User: A phenylalanine on one of the target's helices lies against both helices of a designed minibinder. The target is a nucleotidyltransferase domain-containing protein from Thermoprotei.

The target sequence is MSINYYEVELEKVKEAVREVLEKYDYILIAVIFGSVLRRRIVRDVDIGIITSRPLAFRELTEIASQLEEKLSVEIDIVPLEEAPPLLRYKALSEGLIVINRDPKKYHYLLSEAFMELNDFEISLKMASKKPGVQ

The starting binder is DLEEEIRELEEQLQRLRQKQYELYEELFRNGGPPVYEKYQEAKAQKRALMERYKEKLAEEKEEEEREERQ

Predicted complex (target, then binder):
């Protein structure tokens, strides 16, 4: 299994993600997060979504396929409500928002994740170093 | 047959997604280069399985299109 690296331009990724995802009325919030926010050469592009109903793998795969065709880069779509709280917090707090059809839900989920992160942050301060160079 | 293959792949994808999420949390608890590499490997395994899944979905779509033309 080979690991591919892709050279990407964040503004083009942002435009493509919005163009593809805005056609889906059930996508309430979409954010771009992860290494693409800081680097031009990445392993994949992480996209967090919040939807009006849970999506099946079939639906997630179709969306990812359309983005991969448009961007020629591997896409990892993360349904944030099903993700662990730390991942949800990092995506919502640090992510670049490309769709926001429900600002109240965005703020609610970010606040909820922040409360959970306070407990996690205390544990990090007591125990461990962060991952190495990024 | 095709439906069964698709369901089986979905179950495997669910397990890999769960593994990916567990490694993400471990990365922040006890993270370092070895854990980061395990996380990336789990994403790669999920990606490989997603490619098989896409192939099966494409087969399903072709069957639907043939039936519509008939």
């Amino acid at each position: 299994m080979s690991i591919n690296y892709y050279e990407v331009e964040l503004e083009k990724v942002k435009e493509a993600v919005r163009e593809v995802l805005e056609k889906y009325d059930y996508i309430l919030i979409a954010v771009i997060f992860g290494s693409v926010l800081r680097r031009r050469i990445v392993r994949d592009v992480d996209i967090g979504i919040i939807t009006s109903r849970p999506l099946a793998f079939r639906e997630l795969t179709e969306i990812a396929s359309q983005l991969e065709e448009k961007l020629s880069v591997e896409i990892d779509i993360v349904p944030l409500e099903e993700a662990p709280p730390l991942l949800r917090y990092k995506a919502l707090s640090e992510g670049l928002i490309v769709i926001n059809r429900d600002p109240k839900k965005y703020h609610y989920l970010l606040s909820e994740a922040f409360m959970e992160l306070n407990d996690f942050e205390i544990s990090l301060k007591m125990a461990s170093k962060k991952p190495g160079v990024q | 047959d095709l439906e069964e293959e698709i369901r089986e792949l979905e179950e495997q994808l669910q397990r890999l997604r769960q593994k990916q999420y567990e490694l993400y949390e471990e990365l922040f608890r006890n993270g370092g280069p070895p854990v980061y590499e395990k996380y990336q490997e789990a994403k790669a395994q999920k990606r490989a399985l997603m490619e098989r899944y896409k192939e099966k979905l494409a087969e399903e779509k072709e069957e639907e299109e043939r039936e519509e033309r008939q």

How does the binder sit?

Advisor: All structures and changes in binding here come from computation, not experiment. That phenylalanine is target F57. The binder's first helix runs from it to a hydrophobic patch around target P84, L86 and L87, while the second passes target T61 and acidic residues including D44, E74 and D76. Each variant is compared with the reference, the best design so far, initially the starting binder.

User: What does A44V+R47I do?

Advisor: Binder A44 grazes target M1, while R47 forms a salt bridge with target E68 and packs against E74. The variant is predicted to be deleterious. I47 still meets E74 but cannot pair with E68, and V44 finds no steady partner. The lost charge pair may matter, though the mutations are not separated.

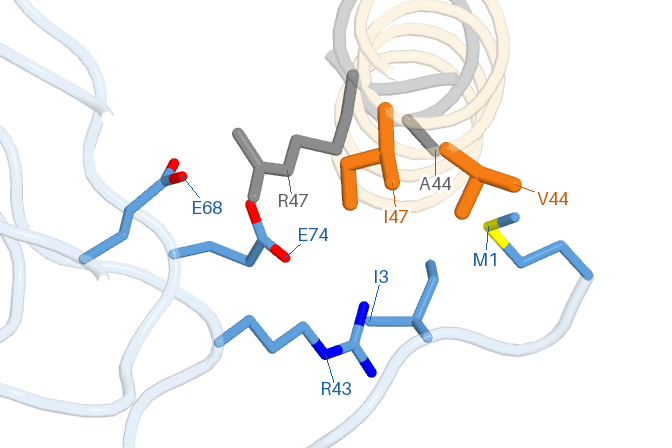
R47I and A44V near target M1, E68 and E74, with old side chains gray, new ones orange and target residues blue. These views use one predicted model apiece and draw its polar contacts as dashes; the description keeps to bonds found in a majority of the models.

User: And E10M+E60I?

Advisor: Binder E10 brushes target F57 and R58, and E60 forms a salt bridge with R58. This variant underperforms badly in silico. M10 only skims F57, and I60 has no stable contact. Removing both acids from beside an arginine plausibly costs electrostatic attraction.

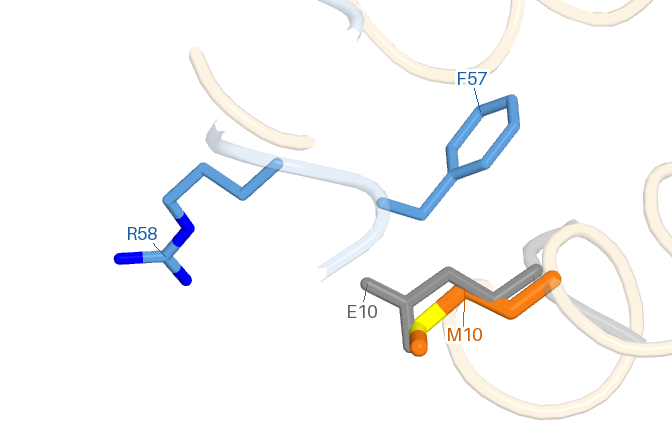
E10M beside target F57 and R58.

User: How about F28T+R47N?

Advisor: Binder F28 rests on target L86, K90 and F120, and R47 on E68 and E74. A much weaker binder is expected. T28 retains only L86, while N47 trades its contacts for a hydrogen bond to target D44. Both side chains shrink, so lost coverage at either could be responsible.

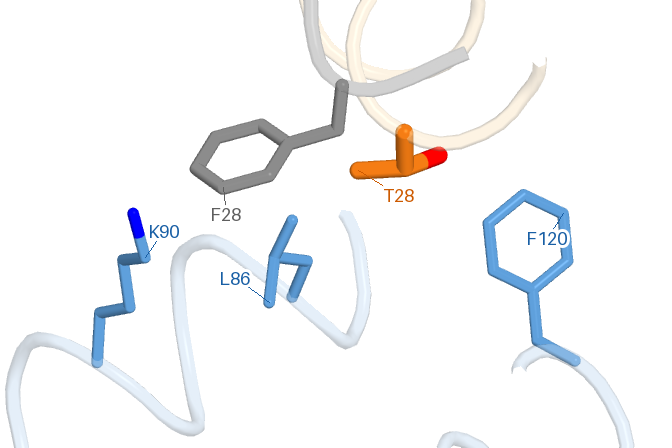
F28T with target L86, K90 and F120.

User: What about Y24I alone?

Advisor: Binder Y24 lies on target L86 and L87. The mutation is predicted to be deleterious. Isoleucine hardly reaches L87 and leaves L86, suggesting that these leucines need the reach of a ring as well as a hydrophobic partner.

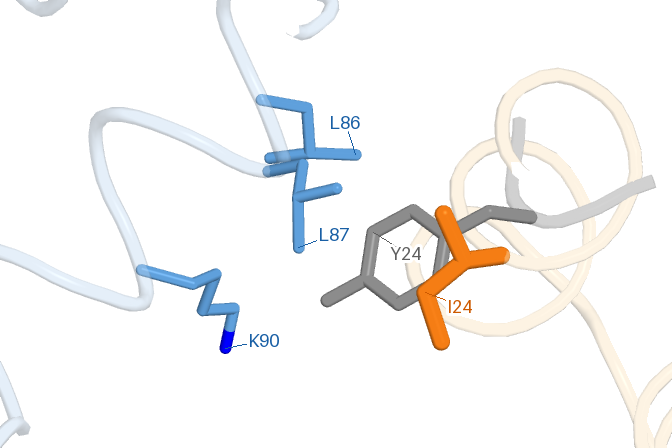
Y24I with target L86, L87 and K90.

User: What happens with A44F?

Advisor: Binder A44 has only its light touch on target M1. The change is predicted to be neutral. F44 packs along target M1, S2 and I3, but a chain end is often mobile, so covering it may be worth little. The reference stays.

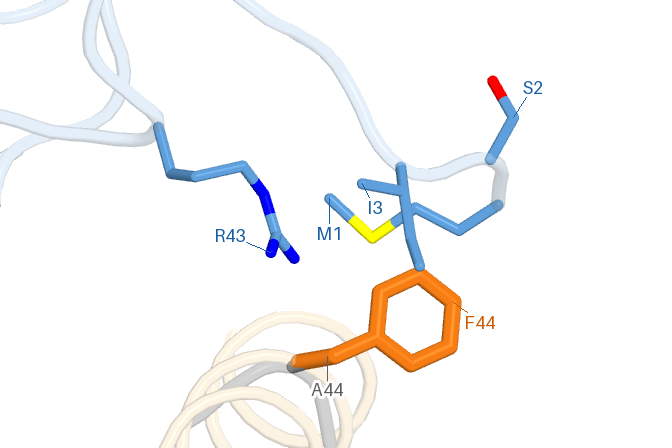
A44F near target M1, S2 and I3.

User: And E10L+K54N?

Advisor: Binder E10 is at the edge of target F57 and R58, while K54 lies across target T61 and pairs with E68. The variant underperforms in silico. L10 packs on F57, but N54 loses the salt bridge and nearly all contact with T61. Binder Y53 also loses its hydrogen bond to the target R58 backbone. These losses probably outweigh the new packing.

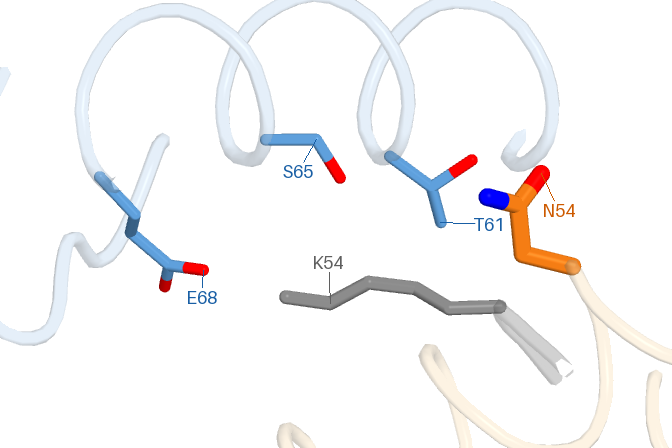
K54N with target T61, S65 and E68.

User: What does R47P do?

Advisor: It removes the binder arginine that engages target E68 and E74. The result is expected to be a weaker binder. P47 scarcely meets E74, and nearby binder K43 loses its salt bridges to target D46 and D76. Proline also lacks a backbone hydrogen-bond donor, so it may disturb the helix.

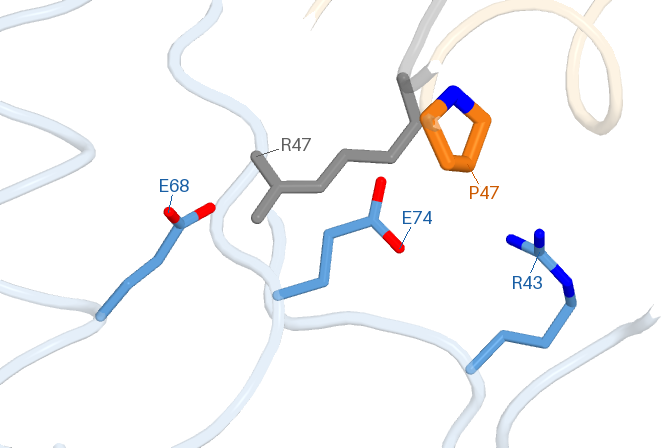
R47P near target R43, E68 and E74.

User: How does Q20Y+E25M fare?

Advisor: Binder Q20 hydrogen-bonds to target D76, and E25 leans on target P84. The pair is predicted to be strongly deleterious. Y20 and M25 preserve both interactions. Binder K43 pulls away from D76, but the contacts do not readily explain so large a drop.

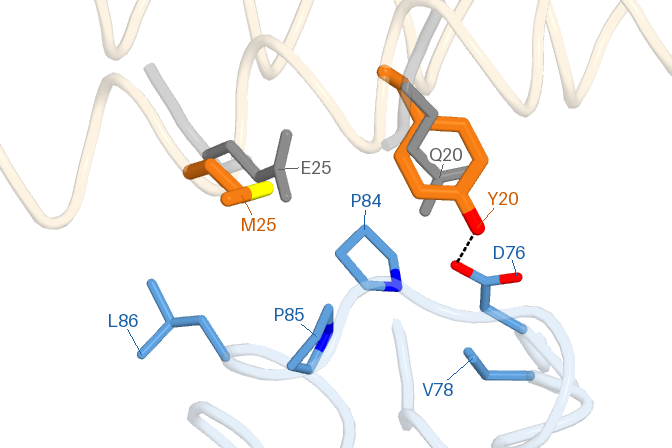
Q20Y and E25M near target D76, V78 and P84.

User: And E10F+F28W?

Advisor: Binder E10 lightly touches target F57 and R58, and F28 covers target L86, K90 and F120. In silico, the variant underperforms by a wide margin. F10 gains packing on F57, W28 loses F120, and binder Y53 loses its hydrogen bond to target R58. The larger ring may fit poorly at position 28, or losing E10 may hurt.

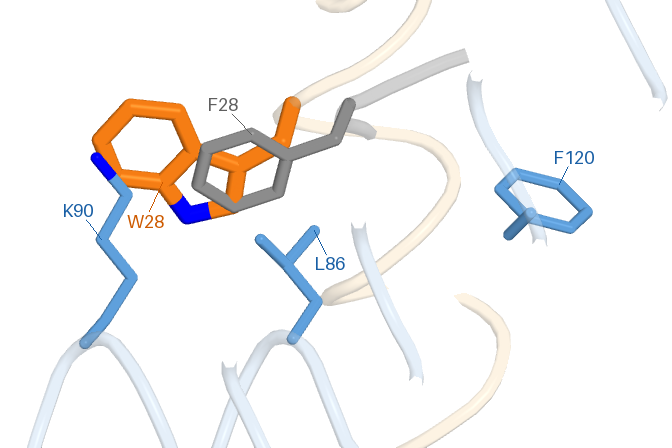
F28W with target L86, K90 and F120.

User: What about Q14V?

Advisor: Binder Q14 packs against target F57. This mutation is predicted to be neutral. Valine makes the same contact, which suggests the glutamine's amide contributes little. It is not carried forward.

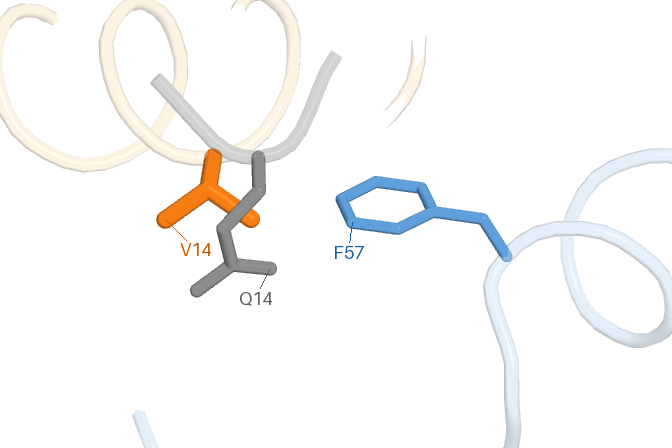
Q14V beside target F57.

User: What comes of E10I+R29H?

Advisor: Binder E10 borders target F57 and R58, and R29 lies against target F120. The variant is expected to be a weaker binder. I10 only grazes F57, while H29 gives up F120 for a faint touch on L86. Histidine may be too short, though losing E10 could also contribute.

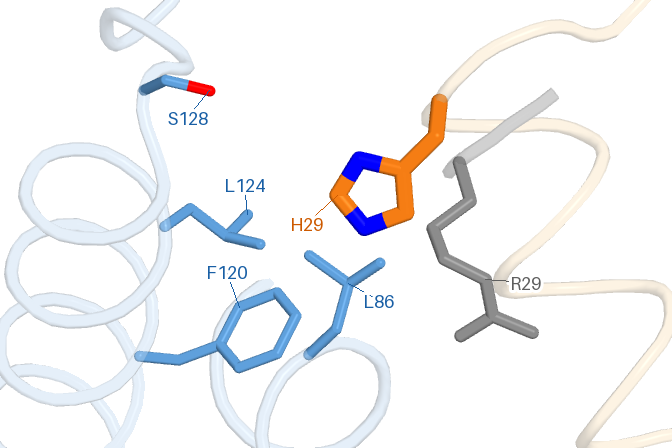
R29H near target L86, F120 and L124.

User: And Y21W?

Advisor: Binder Y21 sits among target V78, A83, P84 and L87. The variant outperforms the reference in silico. W21 keeps those contacts and adds target E82, so the broader indole probably fills this largely nonpolar patch more completely. Binder K43 loses its salt bridge to target D76 here too, so that loss alone is a poor explanation for earlier declines. This variant becomes the reference.

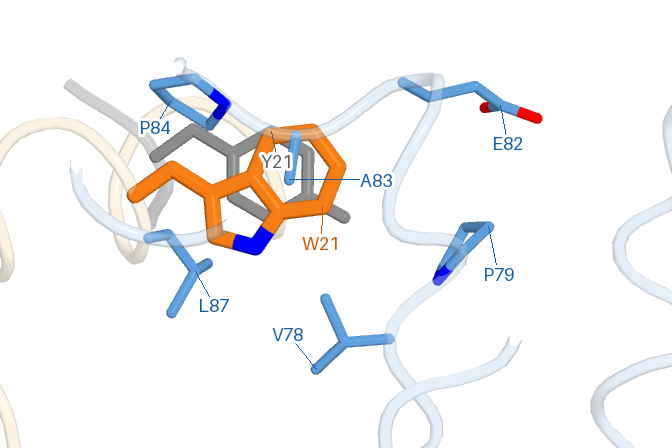
Y21W among target V78, E82, A83, P84 and L87.

User: What does F28H+E41P do?

Advisor: In this reference, binder F28 packs on target L86, and E41 brushes target M1. The combination is predicted to be deleterious. H28 touches L86 and K90, P41 has no steady contact, and binder Y24 slips off L86. A more polar ring beside leucine or a proline within the helix could each be responsible.

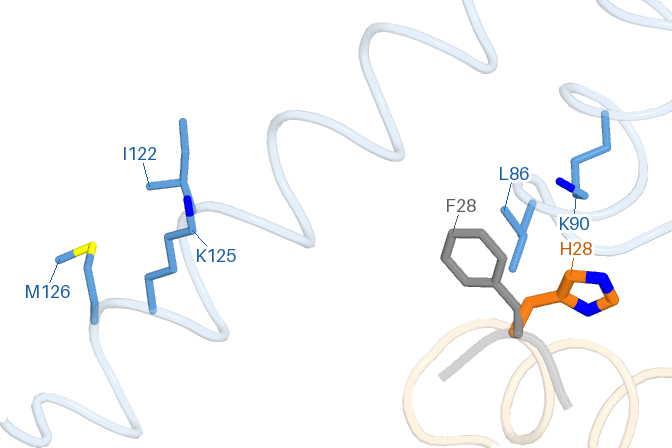
F28H near target L86, K90 and I122.

User: How about R17L?

Advisor: Binder R17 lies along target F57 and forms a salt bridge with E82. A weaker binder is expected. Leucine barely reaches F57 and cannot pair with E82. Arginine seems suited here because its long stem packs while its tip supplies charge.

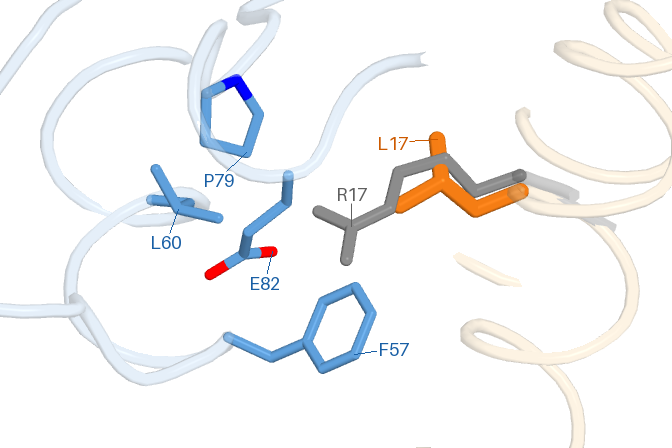
R17L with target F57, P79 and E82.

User: And Y24W?

Advisor: Binder Y24 covers target L86 and L87. The swap is predicted to be neutral and is not kept. W24 holds both leucines and adds target K90. Taken with Y24I, this suggests that an aromatic ring matters but a bigger one adds little.

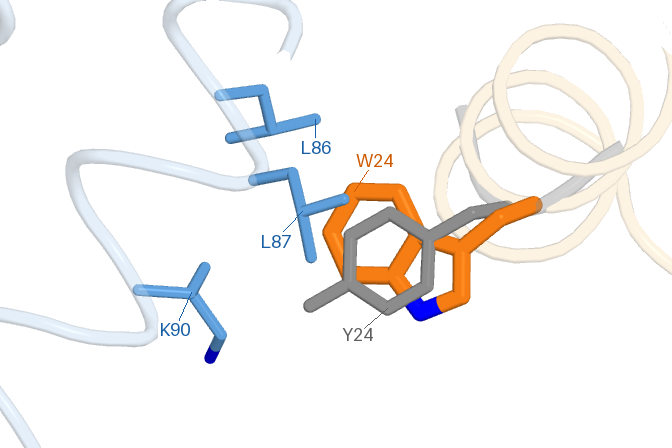
Y24W with target L86, L87 and K90.

User: What happens with E25H+R47F?

Advisor: Binder E25 now rests on target P84 and L86, while R47 packs and forms a salt bridge with target E74. The pair is predicted to be beneficial and joins W21 in the reference. H25 only brushes target L86 and I122, whereas F47 spreads across target D44, E74, I75 and D76. Even acidic residues offer carbon surface, and a flat ring may cover it better than isoleucine, asparagine or proline can. This variant alone cannot assign the credit.

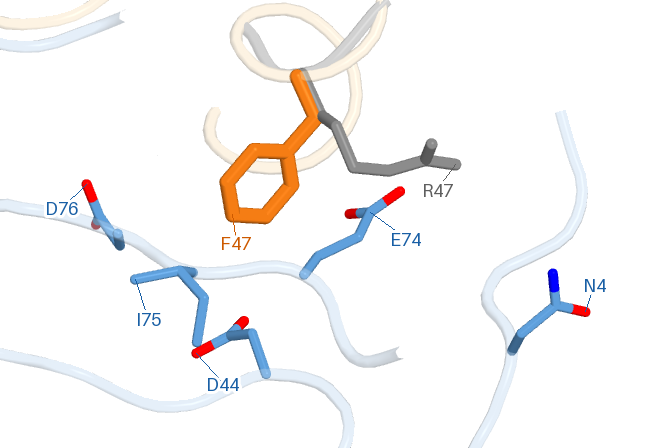
R47F with target D44, E74, I75 and D76.

User: What about W21D?

Advisor: Binder W21 currently contacts target E82, A83, P84 and L87. The variant underperforms in silico. D21 keeps only P84. It likely leaves the nonpolar patch uncovered and brings a negative charge near E82.

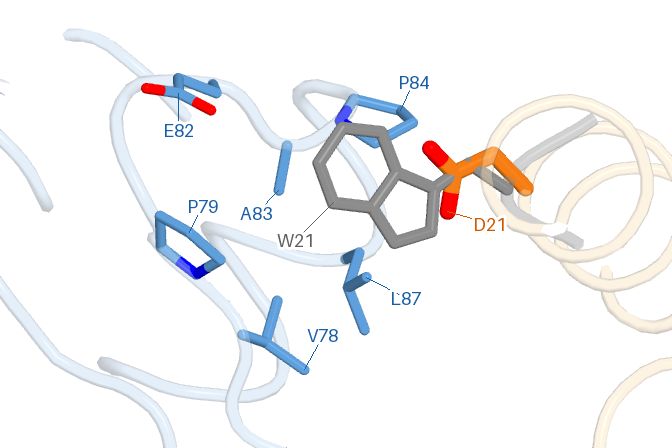
W21D among target E82, A83, P84 and L87.

User: And F47R+R69G?

Advisor: Binder F47 lies over target D44 and E74 through D76, while R69 has no steady target contact. This is expected to be a weaker binder. R47 forms salt bridges with D44 and E74 but packs only on E74, and G69 stays off the interface. Unless glycine acts indirectly, the ring's broad packing appears to be worth more than those charge pairs, supporting a role for F47 in the earlier gain.

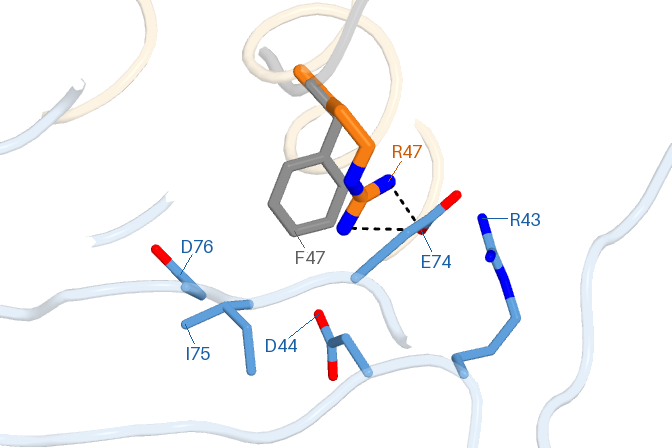
F47R with target D44, E74, I75 and D76.

User: How does H25V+K43R fare?

Advisor: Binder H25 skims target L86 and I122, and K43 packs on target D44 and pairs with D44 and D46. The variant is predicted to be neutral, so the reference stays. V25 packs on target P84, and R43 keeps both salt bridges while adding D76. Unless the effects cancel, histidine is dispensable and either positive residue serves.

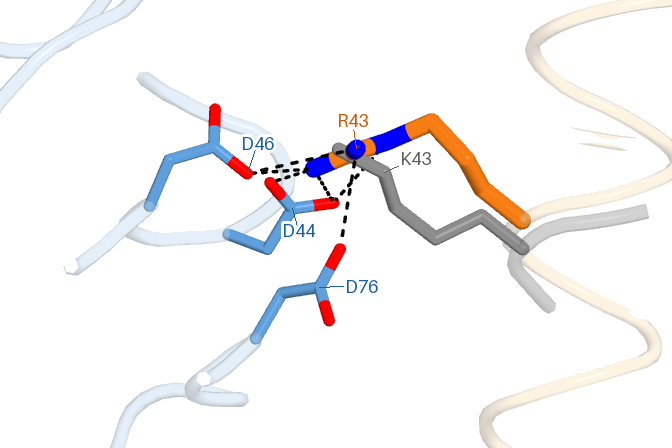
K43R with target D44, D46 and D76.

User: Which design is best overall?

Advisor: The one carrying Y21W+E25H+R47F. It outperforms the starting binder in silico, and its interface is modelled with confidence.

Its sequence is DLEEEIRELEEQLQRLRQKQWELYHELFRNGGPPVYEKYQEAKAQKFALMERYKEKLAEEKEEEEREERQ

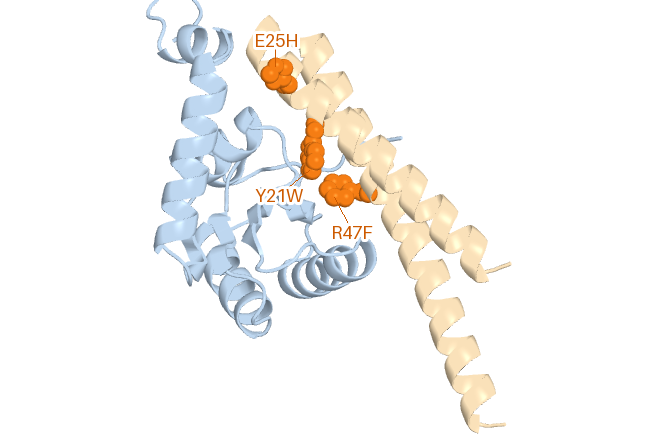
The final complex, with the target pale blue, the binder pale orange and side chains that differ from the start shown as orange spheres.

User: What does this target want from a binder?

Advisor: The predictions favor aromatic rings at particular binder positions: tryptophan at 21 against target A83, P84 and L87, tyrosine or tryptophan at 24 over L86 and L87, and phenylalanine at 47 across D44 and E74 through D76. Phenylalanine also looks preferable at 28, although every replacement comes with a second mutation.

Around target F57, they favor keeping binder R17, which also pairs with target E82. Binder L13 and Y53 pack there too but are untested. Charge pairing appears useful from binder K54 to target E68, from E60 to target R58, and from lysine or arginine at 43 to target D44 and D46, though none is tested in isolation. Binder positions 14 and 44 show some tolerance.

The predictions argue against shrinking the aromatic anchors, placing an acid at 21, putting proline in the second helix or trading interface salt bridges for small neutral side chains. Every variant with a hydrophobic residue in place of binder E10 also underperforms in silico, always alongside another mutation. Extra bulk is favored only selectively, since added contact with the target's N-terminus or K90 brings no predicted gain.